User: The target is the ESX-1 secretion-associated protein from Tessaracoccus.

Target sequence: MTDFKVNYPELRAASSGFEGLERSAQAQRATLDGVALGQSDFGRIPWLQTRVFEAFTEHTTECRESLRELTEALNTAAEGLAATADSYEDFETAAAEAIDQFFEELR

Starting minibinder: MSKKEEFIKLLGTLVKKMLEENKKMLEAFSKYGGEYSKKAIKFLKRLISSLEEFYEEINEFAEELS

Predicted complex (target, then binder):
């Protein structure tokens, strides 16, 4: 008969894996935060400068928001897995809750 | 497929979509931006390179979970 016990070290390893990805996502956020472009970097024609700068800014803002949500989801998954390892709860349940929350945030 | 495998695949899809959008923006600045797009092009290339590395990390982790 197959042993259905939770593999505690596997839960810890997966949690550490998600923490690693969270750190990588934070590095991407730092790359975005390091952008030092202003309106004057998009030419000298005022109405055209404004339109191009706004399009660029909208784009980078969307990237920042996506990475923020990604970072939060990764942290939640890592914390859920660690909590499951501590309480012997079903790993699939903790991961399912993190995934459900991630999808809710993407709506 | 486990819930964690499904989750990491969805994260990969999100990052791939971000890569596609950044590449479209880079193409637009390269074709139509002229001299005034040089800083934006340099930034977009750096971001795309960084996101490609992140995408590879996600795929490696997905293999570890499978």

Expert: All the structures and outcomes discussed here are computed predictions, and none has been measured in an experiment.

User: What happens when the binder takes Leu47Phe and Ser50Asn together?

Expert: Both sit in the binder's second helix, where Leu47 only grazes target Thr31 and Leu32, and Ser50 just reaches target Gln28. The pair is expected to enhance affinity over the starting design. Phe47 rests against target Leu32, Cys63 and Leu67, while Asn50 brushes Gln28 and Thr31. The larger ring probably fills a hydrophobic space more fully, though neither swap can be credited alone. Both are kept, and this design becomes the reference, the best so far against which new swaps are judged.

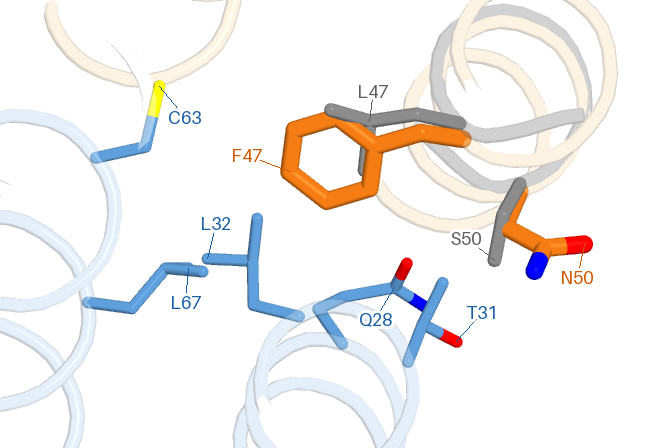
Leu47Phe and Ser50Asn are shown with old side chains in gray, new ones in orange, and target Gln28, Thr31, Leu32, Cys63 and Leu67 in blue. Dashes in these pictures mark polar contacts in a single prediction; only those that persist from model to model count as bonds in the text.

User: What about Asn22Leu in the first helix?

Expert: Binder Asn22 forms a hydrogen bond with target His59. The swap is predicted to diminish binding sharply. Leu22 touches target Cys63 instead, and binder Phe7 and Phe47 lose contact with target Ala77 and Leu67, respectively. A nonpolar contact seems a poor substitute for the hydrogen bond, and the reference keeps Asn22.

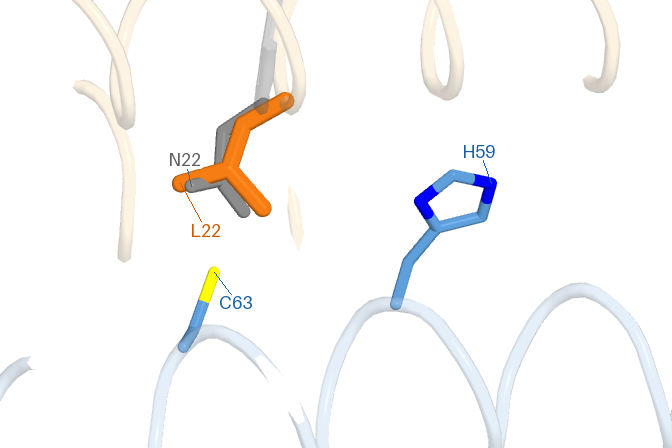
Asn22Leu is shown beside target His59 and Cys63.

User: How does a design with Leu11Ser and Tyr36Glu fare?

Expert: Leu11, in the binder's first helix, lies against target Leu70 and Leu74, and Tyr36, in the loop between the helices, meets target Phe42 and Gly43. The combination is computed to be unfavorable, so neither swap is kept. Glu36 retains both partners, but Ser11 hardly reaches the two leucines. Lost hydrophobic packing is a plausible cause, although the new charge in the loop could also contribute.

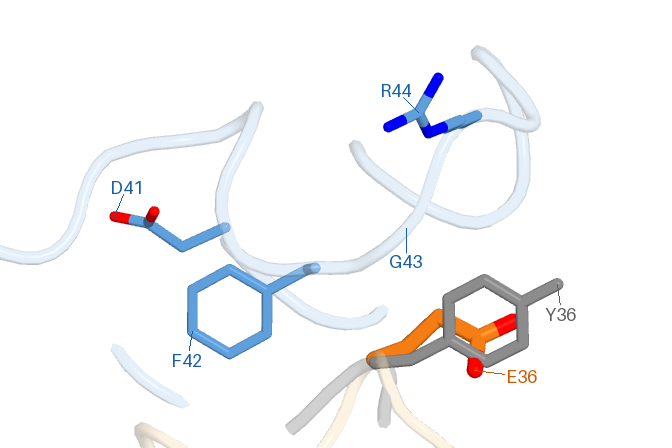
Tyr36Glu appears with target Asp41, Phe42, Gly43 and Arg44.

User: And Phe7Asn?

Expert: Phe7, early in the binder's first helix, nestles against target Phe18, Ala73 and Ala77. Replacing it is expected to reduce affinity greatly, and Phe7 stays. The variant cannot be placed reliably on the target, so its contacts are unknown. A small polar amide is presumably ill suited to the nonpolar patch that the ring covers.

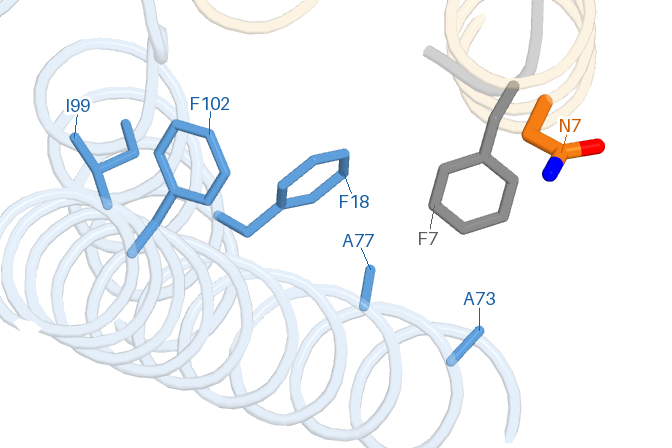
Phe7Asn is drawn among target Phe18, Ala73, Ala77, Ile99 and Phe102.

User: What does Asn22Ser do?

Expert: This again replaces the binder's hydrogen-bond partner for target His59. Predicted binding is essentially unchanged. Ser22 makes a hydrogen bond to the same histidine, and binder Met25 adds contacts with target Ala55 and Phe56. Set beside the leucine result, this suggests that the polar link matters more than which small residue supplies it. The reference stays as it is.

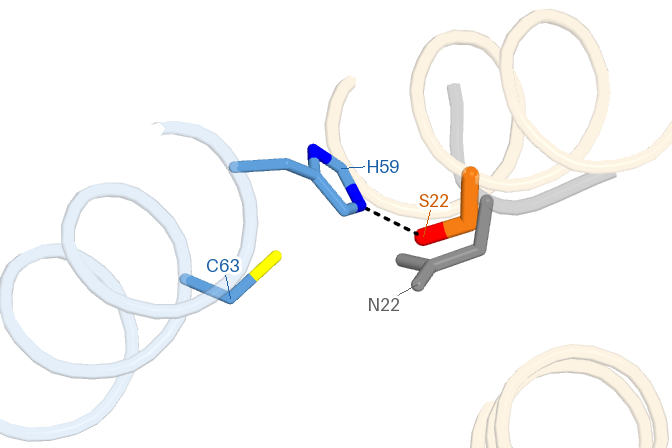
Asn22Ser is shown with target His59 and Cys63.

User: What is the prediction for Val15Glu?

Expert: Val15, in the binder's first helix, makes only glancing contact with target Leu70. The swap is computed to be strongly unfavorable and is dropped. No dependable bound arrangement emerges, so any reason is tentative. Glutamate may bring a charge into hydrophobic surroundings, where shedding water is costly, or disturb the binder's own fold.

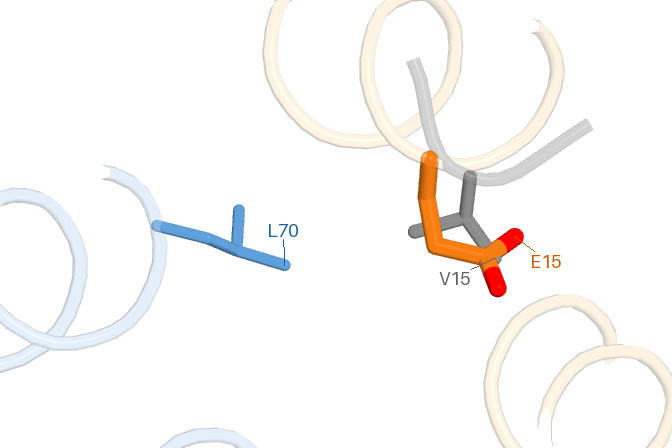
Val15Glu appears next to target Leu70.

User: How about Leu10Ala?

Expert: In the reference, this first-helix leucine has no consistent contact with the target. The swap is expected to leave affinity about where it is. Ala10 has no lasting partner either, so the larger side chain appears dispensable for the interface. With nothing gained, Leu10 remains.

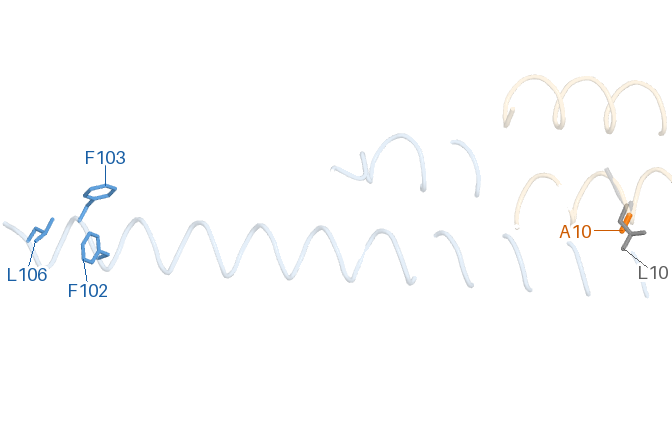
Leu10Ala is drawn with target Phe102, Phe103 and Leu106.

User: What comes of combining Tyr36Met and Asn50Ile?

Expert: The binder's loop residue Tyr36 leans on target Phe42 and Gly43, while its Asn50 lightly touches target Gln28 and Thr31. Together the swaps are predicted to diminish binding severely, and both are discarded. The design's position on the target is too uncertain to assign contacts. Both designs that replace Tyr36 lose ground, which hints that its ring is useful, but each carries another swap that could be responsible.

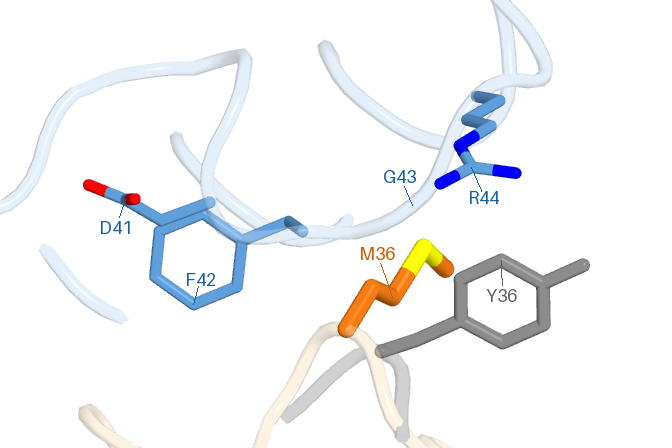
Tyr36Met is shown with the variant laid onto the earlier design's pose, near target Asp41, Phe42, Gly43 and Arg44.

User: What happens with Lys4Pro?

Expert: Lys4 sits near the start of the binder's first helix and contacts target Ala14 and Leu81. This swap is predicted to boost binding substantially, and the design becomes the reference. Pro4 settles against target Phe18, while binder Leu11 gains contact with target Ala73 and binder Phe54 with target Gln28. Proline is often tolerated in a helix's first turn, and its compact, uncharged ring may suit this nonpolar surface better than a flexible lysine.

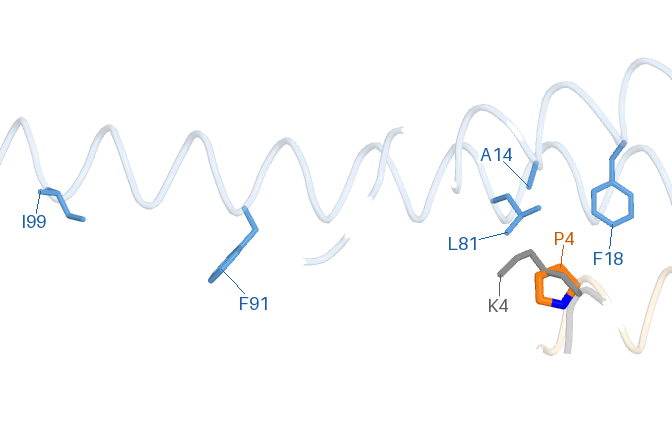
Lys4Pro appears with target Ala14, Phe18, Leu81, Phe91 and Ile99.

User: And Met1Gln?

Expert: Met1, at the binder's amino terminus, has no stable partner on the target. The swap is computed to be highly unfavorable, so Met1 stays. Gln1 finds no partner either, while binder Pro4 and Leu65 both lose touch with target Phe18. The effect may be indirect, but the contacts at position 1 do not explain it.

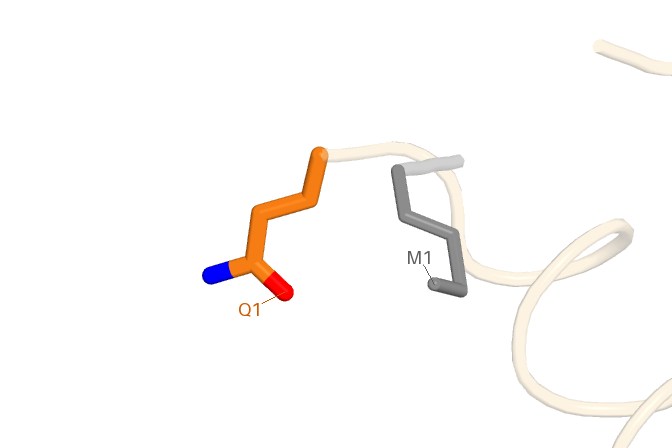
Met1Gln is shown with the old binder laid onto the new pose and no target residue close enough to draw.

User: How does Asn22Tyr compare with the reference?

Expert: Binder Asn22 still hydrogen-bonds to target His59 in the reference. Tyrosine is expected to reduce affinity markedly and is not adopted. Its ring presses against target Phe56, His59 and Cys63, and its hydrogen bond goes to Thr60 instead. Contacts shift along the binder's first helix, with Phe7, for example, trading target Ala77 for Leu74. As with leucine, losing the bond to His59 may be the problem, here perhaps compounded by bulk.

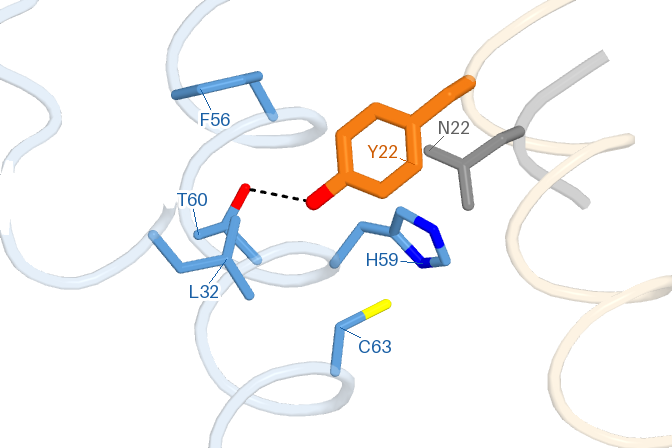
Asn22Tyr is drawn among target Leu32, Phe56, His59, Thr60 and Cys63.

User: What about Met18Leu?

Expert: Met18, midway along the binder's first helix, touches target Cys63, Ser66 and Leu67. The swap is computed to be roughly neutral, and the reference keeps methionine. Leu18 holds on to Cys63 and Leu67 but not Ser66, and binder Phe54 and Leu65 lose target Gln28 and Phe18, respectively. A similarly sized hydrophobic side chain apparently preserves the packing that matters.

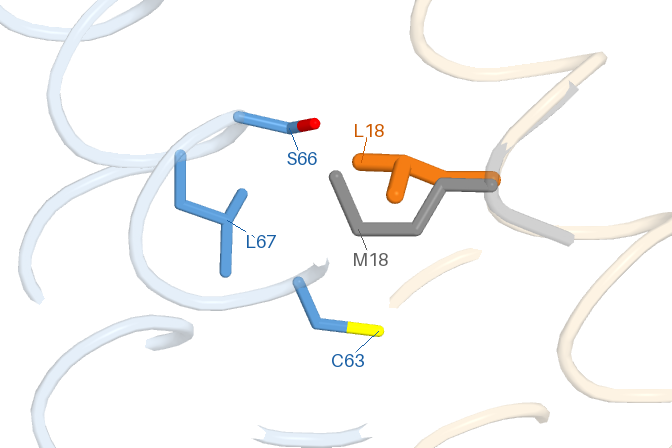
Met18Leu appears beside target Cys63, Ser66 and Leu67.

User: What does Phe54Ser do?

Expert: From the binder's second helix, Phe54 spans target Leu21, Ser24, Ala25, Gln28 and Leu70. Serine is predicted to diminish binding greatly, so Phe54 is retained. Ser54 forms hydrogen bonds with target Ser24 and Gln28, and binder Pro4 parts from target Phe18. The new bonds probably cannot repay the loss of so much hydrophobic contact.

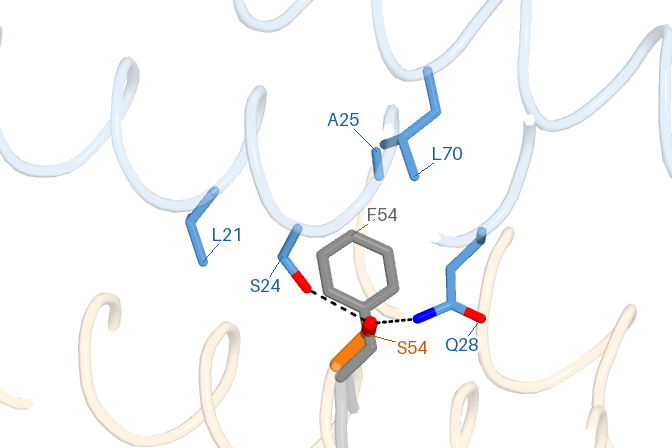
Phe54Ser is shown with target Leu21, Ser24, Ala25, Gln28 and Leu70.

User: How does Ser37Pro turn out?

Expert: Ser37 lies in the binder's connecting loop without any persistent target contact. The swap is expected to enhance affinity, making this design the reference. Pro37 rests on target Phe42. It may help both by covering that aromatic side chain and by stiffening the loop ahead of the second helix.

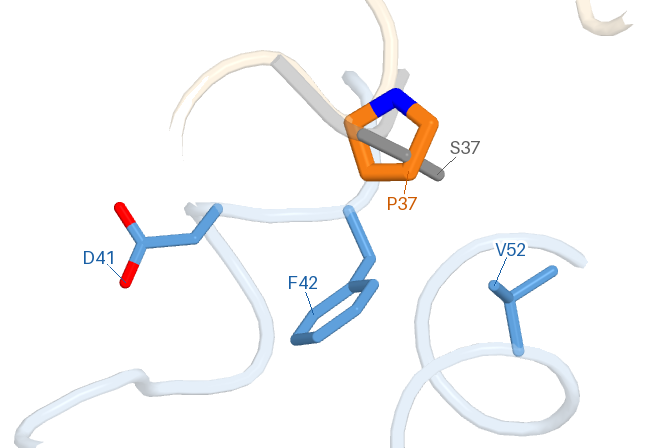
Ser37Pro is drawn near target Asp41, Phe42 and Val52.

User: And Tyr32Trp?

Expert: Tyr32, in the same binder loop, contacts target Leu48. Little change in affinity is predicted, and Tyr32 stays. Trp32 meets target Val52 instead, apparently exchanging one hydrophobic contact for another of similar worth.

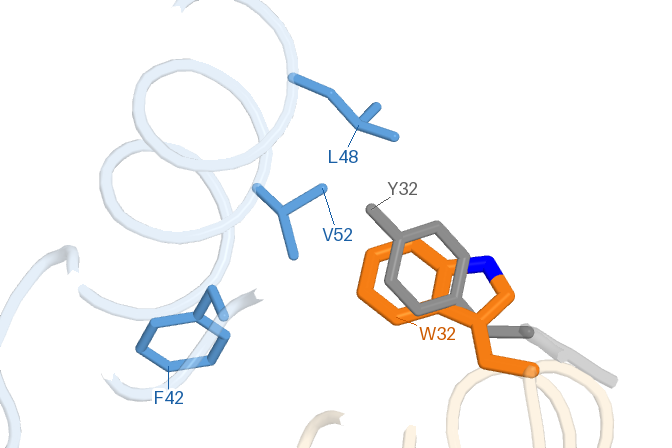
Tyr32Trp appears with target Phe42, Leu48 and Val52.

User: What is predicted for Phe54Leu?

Expert: Binder Phe54 still covers target Leu21, Ser24, Ala25, Gln28 and Leu70. Leucine is computed to be about as favorable, leaving the reference unchanged. Leu54 keeps only Ser24 and Ala25, while binder Asn50 now lies against target Gln28 and hydrogen-bonds to it. Given the serine result, this position seems to need a sizable hydrophobic residue but not necessarily a ring, and Asn50 may offset some lost contact.

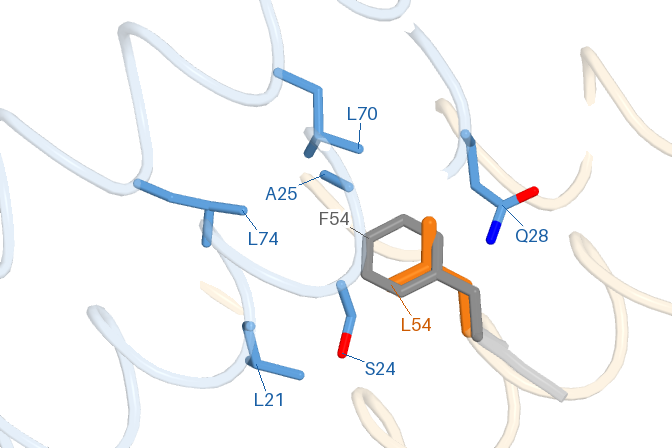
Phe54Leu is shown among target Leu21, Ser24, Ala25, Gln28, Leu70 and Leu74.

User: Which design is best overall?

Expert: It is the one carrying Lys4Pro, Ser37Pro, Leu47Phe and Ser50Asn. Together these swaps are expected to enhance affinity greatly over the start, and the interface is predicted with confidence.

Final sequence: MSKPEEFIKLLGTLVKKMLEENKKMLEAFSKYGGEYPKKAIKFLKRFISNLEEFYEEINEFAEELS

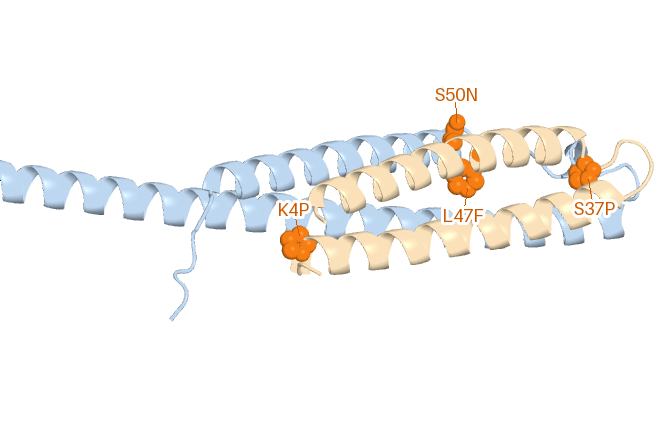
The whole final complex is shown with the target in pale blue, the binder in pale orange, and side chains that differ from the start as orange spheres.

User: What does this target want from a binder?

Expert: The predictions favor a long hydrophobic face spread over both helices. At one end, binder Pro4, Phe7, Ile8, Phe61 and Leu65 gather around target Phe18. In the middle, binder Leu11 covers target Leu70 and Leu74, binder Met18 and Phe47 share target Cys63 and Leu67, and binder Phe54 lies over target Leu21 and Ala25. Leucine serves about equally well at binder position 18 or 54. At the other end, binder Phe29, Tyr36, Pro37 and Phe43 engage the patch formed by target Phe42 and Phe56. Proline is favored at binder positions 4 and 37, each near the start of a helix.

Binder position 22 does best with a small polar side chain, asparagine or serine, that hydrogen-bonds to target His59. The model also pairs binder Lys39 with target Asp41 and binder Glu57 with target Ser24, though no swap probes those links.

The predictions argue against small polar residues at binder positions 7 and 54, glutamate at 15, leucine or tyrosine at 22 and, for unclear reasons, glutamate at 1. Keeping Leu11 and Tyr36 also looks prudent, although that evidence comes only from paired swaps.